# An antibody Fv against a RelE/ParE family toxin, mutation by mutation

The starting design was an antibody Fv set against a largely helical face of a type II toxin-antitoxin system RelE/ParE family toxin from Hyphomicrobiales. All structures and binding outcomes described here are a model's in silico predictions, not measurements.

Target sequence: MKIEFTRAAIRDLQSLRQHIGGNDPMAARRVGERILQAVDIVRKNPGIGRLIDRDNVREWSIPGLPYVIPYRASKDQLEILRVFHVRRRRPDHWL

Starting design: VH: EVQLVQSGAEVKKPGASVKVSCKASGFTITDFYMHWVRQRPGQGLEWIGWIFAGIGKTMFDPKFQGKARITVDASISTAYLELSRLRSDDTAVYYCSRFFLDYWGQGTLVTVSS VL: AVVMTQTPLSLPVTLGQPASISCKSSQSLSSSSTLSFLNWFQQRPGQSPKRLIYLASYRDSGVPDRFSGSGSGTDFTLKISRVEAEDLGVYYCWQNYTDPSTFGQGTKLEIK

The two are predicted to dock like this:
Amino acid sequence: MKIEFTRAAIRDLQSLRQHIGGNDPMAARRVGERILQAVDIVRKNPGIGRLIDRDNVREWSIPGLPYVIPYRASKDQLEILRVFHVRRRRPDHWL
Amino acid sequence: EVQLVQSGAEVKKPGASVKVSCKASGFTITDFYMHWVRQRPGQGLEWIGWIFAGIGKTMFDPKFQGKARITVDASISTAYLELSRLRSDDTAVYYCSRFFLDYWGQGTLVTVSS
Amino acid sequence: AVVMTQTPLSLPVTLGQPASISCKSSQSLSSSSTLSFLNWFQQRPGQSPKRLIYLASYRDSGVPDRFSGSGSGTDFTLKISRVEAEDLGVYYCWQNYTDPSTFGQGTKLEIK
Repeated sequence: MKIEFTRAAIRDLQSLRQHIGGNDPMAARRVGERILQAVDIVRKNPGIGRLIDRDNVREWSIPGLPYVIPYRASKDQLEILRVFHVRRRRPDHWL
Repeated sequence: EVQLVQSGAEVKKPGASVKVSCKASGFTITDFYMHWVRQRPGQGLEWIGWIFAGIGKTMFDPKFQGKARITVDASISTAYLELSRLRSDDTAVYYCSRFFLDYWGQGTLVTVSS
Repeated sequence: AVVMTQTPLSLPVTLGQPASISCKSSQSLSSSSTLSFLNWFQQRPGQSPKRLIYLASYRDSGVPDRFSGSGSGTDFTLKISRVEAEDLGVYYCWQNYTDPSTFGQGTKLEIK
């Protein structure tokens, strides 16, 4: 299964890395590792996330971290839509 | 601090069963893959299987299908490997590990001899 | 299952010199241009394995920067820029791209 990150997901990762890394670079590295590993869990188990709405979007909560990964999976592709903090507002529609 | 502490060495006769434990600390065991890996004397590493207890799913290398069982008791943060119908070529060190094999137990020697 | 082939199986070295270990997979381990599910482990004599490199090129915490991983697709390399005595032991590649996950045969790093 191919993994594609949306531009919004890439911006989320960059923003998260800067926010955490400003005071604790080692924490930013650990969180980044955990996010990449969480993407692998979803790749191998695309039904693991909670179906959260229309457009076949699921959401996986990263264990032990306050982050969630909204994603869409097909037979041959996994699309990582965002990397949100759990208190962040979701969009009304996905690209 | 993540730690994986395994049960002590076992000596078994052919045809017996063995159950090796792996007690986890420093993380929630149901949030991660737990793996078992075998190393026979003088040999390389062989992956046995994983459990992801949070979703109740297991996976095995085909050579261990029906031979190995992997379980988790979340109340005591412990993973188990059970091997049945032991043969002499099951003599090995058995390791537990988690996730992408980032932390390893100390290994448990299982010796199968008549 | 994915077959992982390491070369060489035995690598005699002189301390202070570089070392390079190859790992080839029977199918691509790359899910994207930046994600390859290939990992490297070190096992010192009498010890449990220890992860060195994950996702082909990311050094694990506490791993000296003389270790580096590279490669994509089916061809991967672990390099040690300057071998030290503590580096002696057996090195394994491991793929976690598809189940069953599989190890290479191991490469024994030993003094000439």

HC and LC mark the binder's heavy and light chains, each numbered sequentially rather than by an antibody scheme.

At the centre, HC Phe99 and HC Phe100 together covered target Gln37, Asp40 and Ile41. HC Phe52 and HC Ile55 lay along the patch formed by target Ile41, Asn45 and Ile48. The light chain's first binding loop, CDR-L1, met the target's N-terminal strand at Ile3, while CDR-L3 reached target Arg43 and Lys44. Each mutant was compared with the parent, meaning the best design up to that point.

## LC Asn96→Glu

LC Asn96, in CDR-L3, hydrogen-bonded through its backbone to target Lys44. With glutamate there, predicted affinity decreased. The mutant could not be placed reliably on the target. An acid near a lysine looks attractive, but target Asp40 was also close and may have repelled it.

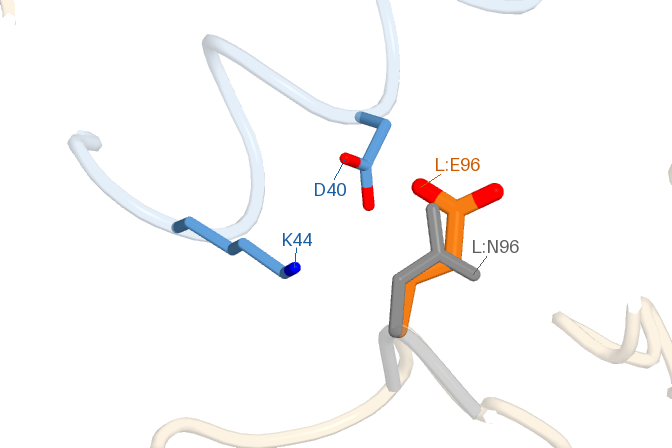
LC Asn96→Glu laid onto the parent's pose near target Asp40 and Lys44, with the old side chain gray, the new one orange and target residues blue. Dashes in these pictures mark polar contacts in a single prediction; a bond that most other predictions lack is treated as absent in the text.

## HC Ile55→Val

HC Ile55, in CDR-H2, rested against target Asn45 and Ile48. The valine mutant was expected to be a weaker binder, and its position was uncertain. Valine is one carbon smaller, so it may have fallen short of this patch.

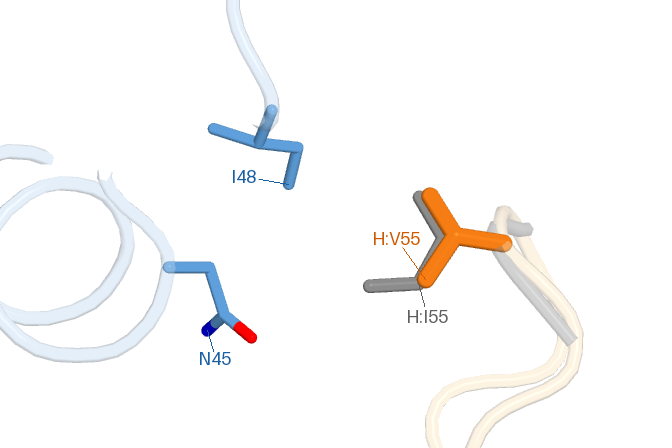
HC Ile55→Val overlaid on the parent's pose, with target Asn45 and Ile48.

## HC Tyr33→Asp

HC Tyr33, in CDR-H1, made a hydrogen bond to target Asn45. Computed binding went down sharply with aspartate, and no dependable complex emerged. Replacing a large ring with a short acid probably left a gap and put a charge near the hydrophobic target Ile41.

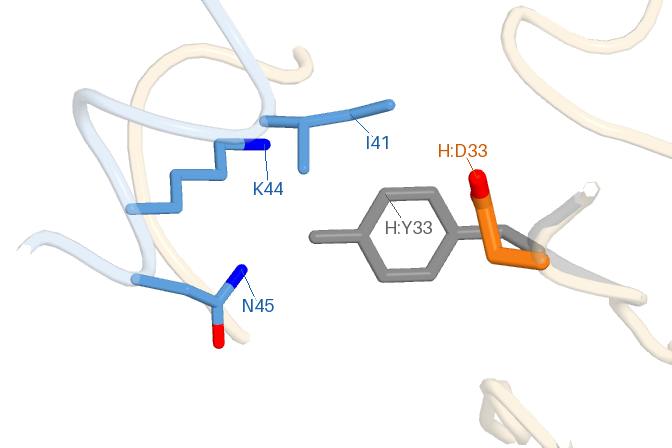
HC Tyr33→Asp overlaid on the parent's pose, with target Ile41, Lys44 and Asn45.

## LC Tyr97→Glu

LC Tyr97, in CDR-L3, lay against target Arg43 and hydrogen-bonded to it through the backbone. By the model, the glutamate mutant was far less likely to bind. Its contacts could not be assigned. An aromatic ring offers arginine a broad surface to lie on, which a possible salt bridge apparently could not replace.

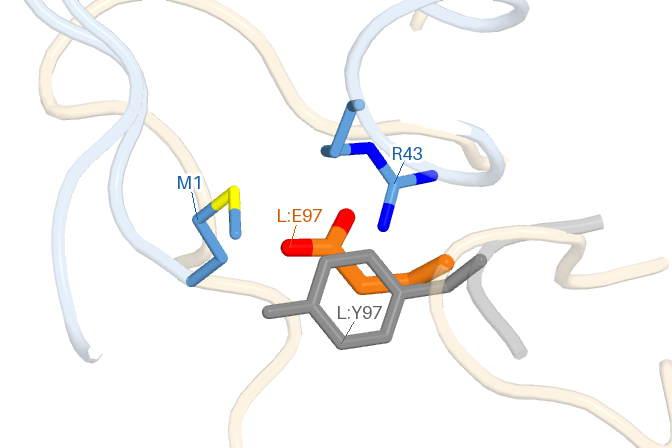
LC Tyr97→Glu with target Met1 and Arg43.

## HC Tyr33→Arg

Here HC Tyr33, the partner of target Asn45, became long and positively charged. The mutation was computed to be strongly unfavorable, and the binding geometry was unresolved. Since both charges fared badly, the likelier problem was losing the ring or burying any charge here.

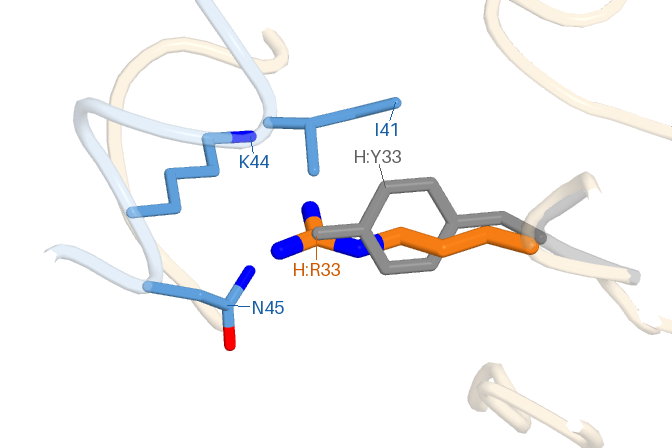
HC Tyr33→Arg overlaid on the parent's pose, with target Ile41, Lys44 and Asn45.

## HC Phe32→Lys + HC Tyr33→Leu + LC Tyr97→Ser

These three aromatic residues contacted target Arg34, Asn45 and Arg43, respectively. Predicted affinity decreased greatly when they were replaced, and the model found no convincing placement. Lost ring surface is a plausible cause, as is a lysine facing target Arg34, but the effects cannot be separated.

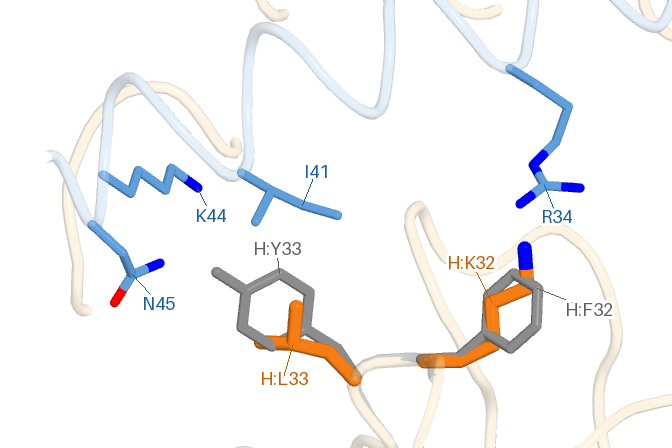
HC Phe32→Lys + HC Tyr33→Leu overlaid on the parent's pose, with target Arg34, Ile41, Lys44 and Asn45.

## HC Tyr33→Met + HC Phe100→His + LC Ser31→Gln

HC Tyr33 bonded to target Asn45, and HC Phe100, in CDR-H3, covered target Gln37 and Asp40. LC Ser31 touched target Ile3 and hydrogen-bonded to the target backbone at Met1 and Ile3. Computed binding went down for this combination, leaving no trustworthy structure. Poorer central packing or crowding at the strand could have contributed. The starting design remained the parent.

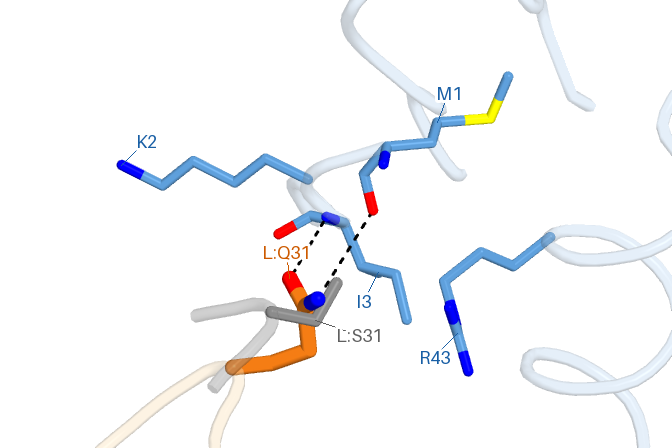
LC Ser31→Gln with target Met1, Lys2, Ile3 and Arg43.

## LC Thr98→Ser

LC Thr98 sat in CDR-L3 without any consistent contact with the target. With serine, predicted affinity increased, and this mutant became the parent.

The serine made no lasting contact either, but the interface shifted. LC Asp99 gained a salt bridge with target Lys44, the backbone of HC Asp31 bonded to target Gln37, and HC Phe100 reached target Leu36. Meanwhile HC Tyr33 lost its bond to target Asn45, LC Arg51 its salt bridge with target Glu33, and LC Tyr97 its packing against target Arg43. Removing a methyl group may have let the loop settle differently, making the benefit indirect.

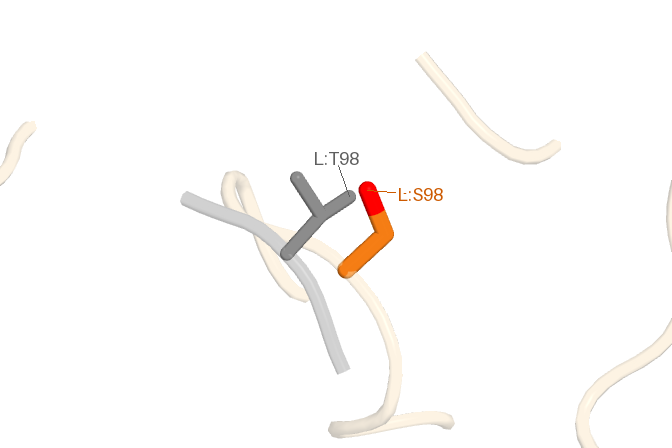
LC Thr98→Ser, with no target residue near enough to be drawn.

## HC Phe99→Asp

In the new parent, HC Phe99 of CDR-H3 pressed against target Glu33 and Gln37. The aspartate mutant was expected to be a much weaker binder and had no well-defined placement. The mutation probably both removed central packing and set an acid against target Glu33.

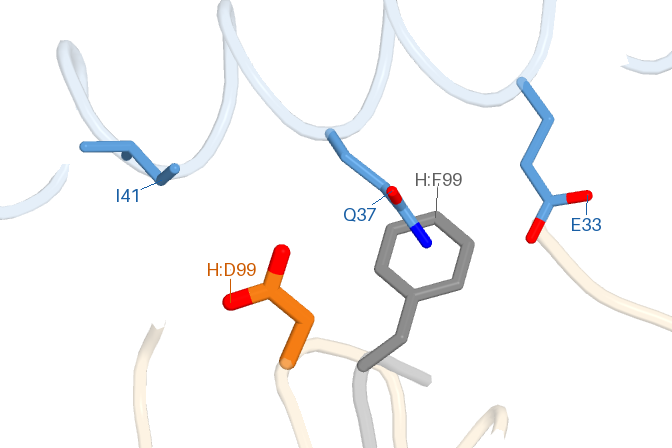
HC Phe99→Asp with target Glu33, Gln37 and Ile41.

## HC Phe52→Tyr

HC Phe52, in CDR-H2, leaned on target Ile41. Adding a hydroxyl was computed to be favorable, and the mutation was carried forward.

The tyrosine kept that contact. Elsewhere, HC Phe99 reached target Arg34, HC Phe100 traded target Asp40 for Gln37, and LC Ser32 bonded to the backbone of target Ile3. HC Phe32 left target Gln37, and LC Ser31 lost its bond to target Met1. The hydroxyl had no evident partner, so the gain may reflect a small reseating of the Fv.

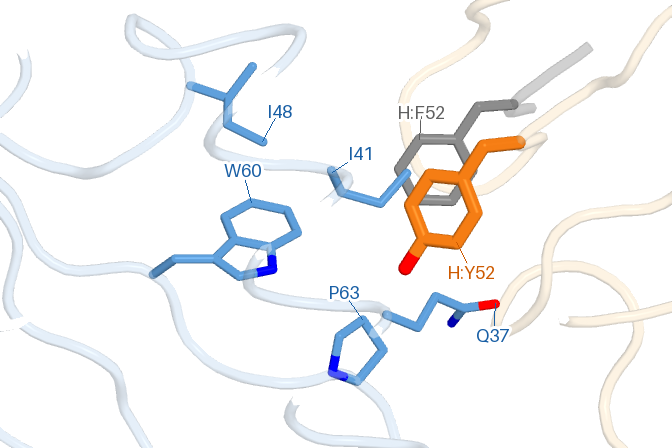
HC Phe52→Tyr with target Gln37, Ile41, Ile48, Trp60 and Pro63.

## LC Leu55→Ile

LC Leu55, in CDR-L2, made a hydrophobic contact with target Leu36. Computed binding stayed about level with isoleucine, so the parent was retained. The new side chain touched the same residue, suggesting that branching mattered little here.

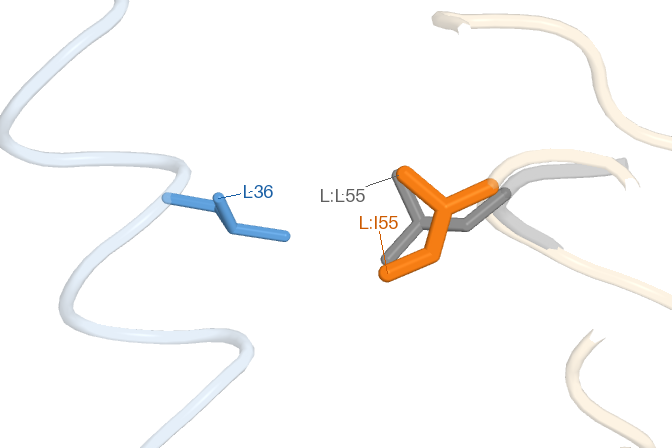
LC Leu55→Ile with target Leu36.

## LC Tyr54→Ile

LC Tyr54, a framework residue, lay against target Glu33. By the model, the mutant was about as likely to bind as the parent, and it was not kept. Isoleucine preserved the contact, while LC Asp60 came close to the like charge of target Glu33. The ring seemed dispensable at this position.

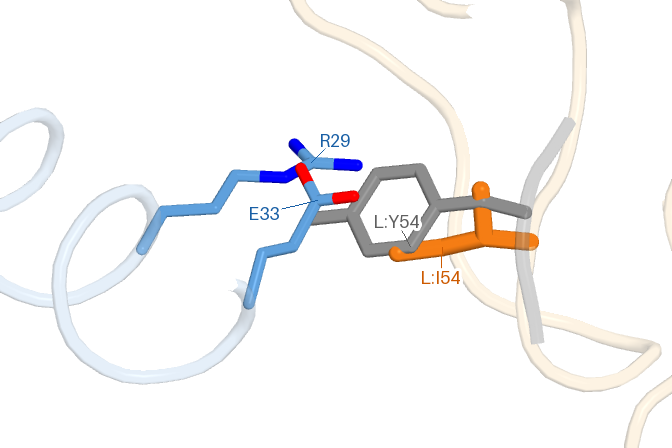
LC Tyr54→Ile with target Arg29 and Glu33.

## HC Thr58→Pro + LC Ser31→Ala + LC Leu55→Ile

HC Thr58, in CDR-H2, had no regular target partner, whereas LC Ser31 touched target Ile3 and LC Leu55 touched target Leu36. The triple mutant was expected to be a stronger binder and became the parent.

LC Ala31 kept its contact with target Ile3 and added a backbone-to-backbone hydrogen bond, like that in the starting design. The backbone of LC Ser30 bonded to target Lys2. LC Ile55 only grazed target Leu36, which LC Phe37 now reached, and HC Pro58 found no steady partner. LC Ser32 lost its bonds to target Ile3 and Glu4, and HC Lys57 left target Asn45.

Closer backbone pairing with the target strand is a plausible explanation, though proline may also have stiffened CDR-H2. LC Leu55→Ile had been neutral alone, and neither of the other mutations was isolated.

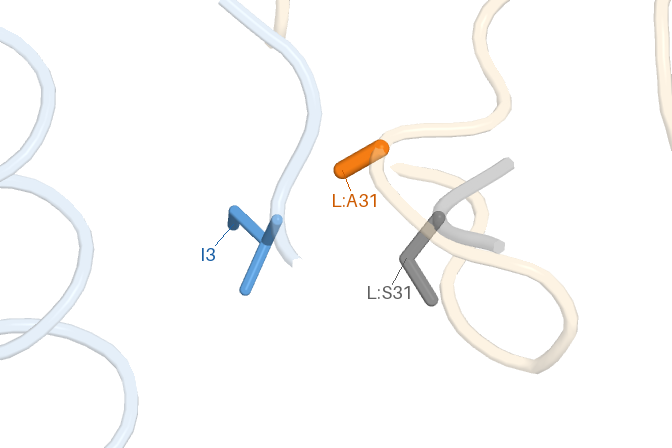
LC Ser31→Ala with target Ile3.

## HC Phe99→Leu + LC Phe37→Asp + LC Ile55→Ser

HC Phe99 spanned target Glu33, Arg34 and Gln37, while LC Phe37 and, marginally, LC Ile55 met target Leu36. Predicted affinity was essentially unchanged, and the parent stayed.

HC Leu99 still covered target Glu33 and Gln37, and LC Ser55 skimmed target Leu36. LC Asp37 sat near the like-charged target Asp40, and LC Arg59 lost a backbone bond to target Arg29. Leucine seemed to preserve packing at HC position 99 that aspartate could not. The contacts do not explain why the light-chain changes were tolerated.

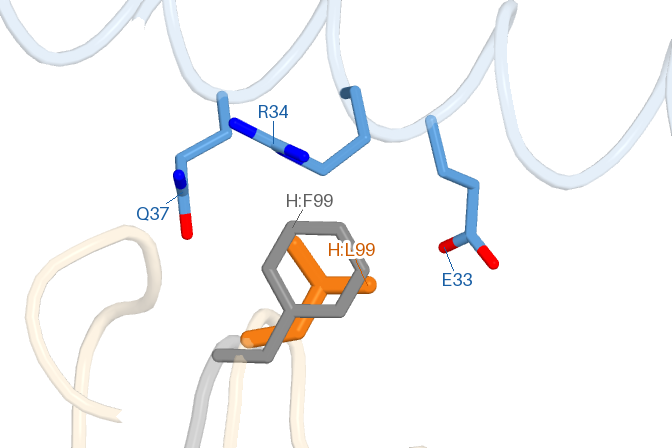
HC Phe99→Leu with target Glu33, Arg34 and Gln37.

## HC Phe32→Tyr

HC Phe32, in CDR-H1, rested on target Arg34. Tyrosine was computed to be roughly neutral and was not adopted. Its ring made the same contact, and LC Asn96 regained a backbone bond to target Lys44. The hydroxyl apparently added little.

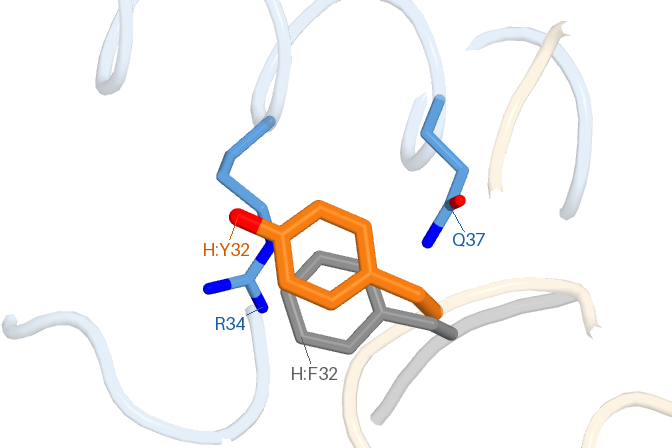
HC Phe32→Tyr with target Arg34 and Gln37.

## HC Tyr33→Asp in the updated parent

By now HC Tyr33 nestled against target Gln37, Asp40 and Ile41. Its backbone hydrogen-bonded to target Gln37, and its side chain to target Asp40 and the backbone of target Ile41. With aspartate, computed binding went down steeply, as it had in the starting design, and the mutant was set aside. No reliable structure resulted, but a short acid probably could not span these contacts and may have been repelled by target Asp40.

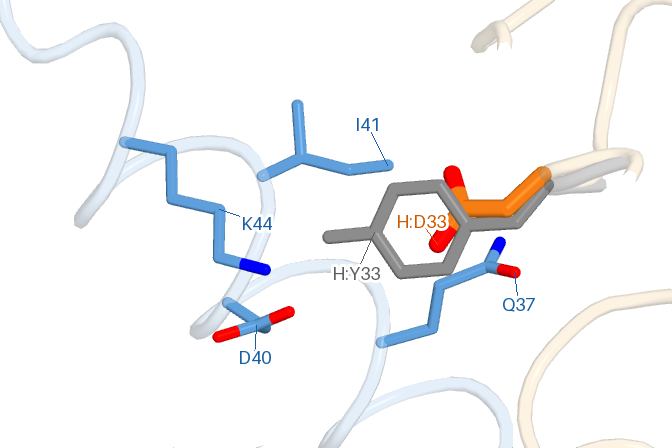
HC Tyr33→Asp overlaid on the parent's pose, with target Gln37, Asp40, Ile41 and Lys44.

## HC Asp31→Val + HC Tyr52→Ser + LC Leu35→Glu

HC Asp31 touched target Pro63 and bonded through its backbone to target Gln37. HC Tyr52 covered target Ile41, and LC Leu35, in CDR-L1, met target Leu36. The model rated this mutant far less likely to bind, leaving the parent in place. Its pose was uncertain. Uncovering one hydrophobic target residue and putting a charge against another could explain the loss, though no single mutation can be blamed.

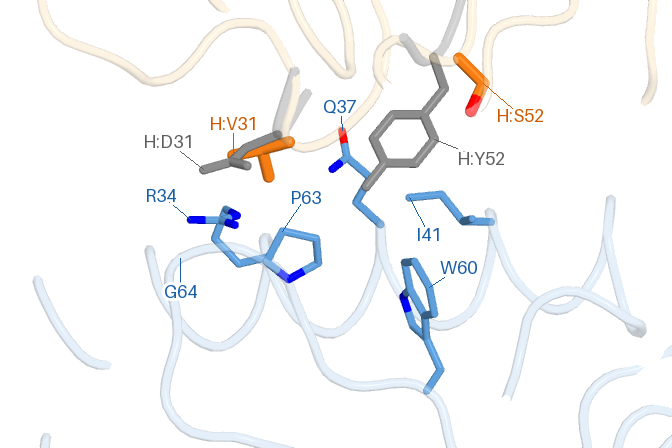
HC Asp31→Val + HC Tyr52→Ser overlaid on the parent's pose, with target Arg34, Gln37, Ile41, Trp60 and Pro63.

## The best design and what the target wants

The best design carried HC Phe52→Tyr + HC Thr58→Pro + LC Ser31→Ala + LC Leu55→Ile + LC Thr98→Ser. It was expected to be a much stronger binder than the start, and its interface was modelled with confidence.

Final design: VH: EVQLVQSGAEVKKPGASVKVSCKASGFTITDFYMHWVRQRPGQGLEWIGWIYAGIGKPMFDPKFQGKARITVDASISTAYLELSRLRSDDTAVYYCSRFFLDYWGQGTLVTVSS VL: AVVMTQTPLSLPVTLGQPASISCKSSQSLSASSTLSFLNWFQQRPGQSPKRLIYIASYRDSGVPDRFSGSGSGTDFTLKISRVEAEDLGVYYCWQNYSDPSTFGQGTKLEIK

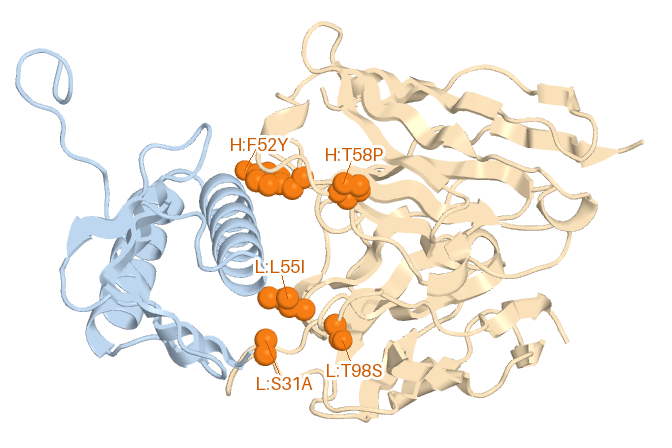
The whole final complex, with the target pale blue, the binder pale orange and side chains that differ from the start as orange spheres.

The predictions favor large, uncharged side chains over the target helix from Glu33 to Ile41. The clearest case is HC Tyr33, which combined packing with hydrogen bonds, and every mutant lacking it lost predicted affinity. HC position 52 favors tyrosine over phenylalanine against target Ile41. HC position 99 appears to need hydrophobic bulk, with HC Phe100 alongside, and HC position 55 favors isoleucine over valine near target Ile48.

On the light chain, the predictions favor LC Tyr97 against target Arg43 and serine at LC position 98, beside the salt bridge from LC Asp99 to target Lys44. They are also consistent with a small residue at LC position 31, pairing its backbone with target Ile3. LC positions 54 and 55 were more forgiving.

The predictions argue against trading the rings at HC positions 33 and 99 or LC position 97 for charges. They also discourage adding an acid merely because a basic target residue is near, since glutamate at either LC position 96 or 97 lowered computed binding.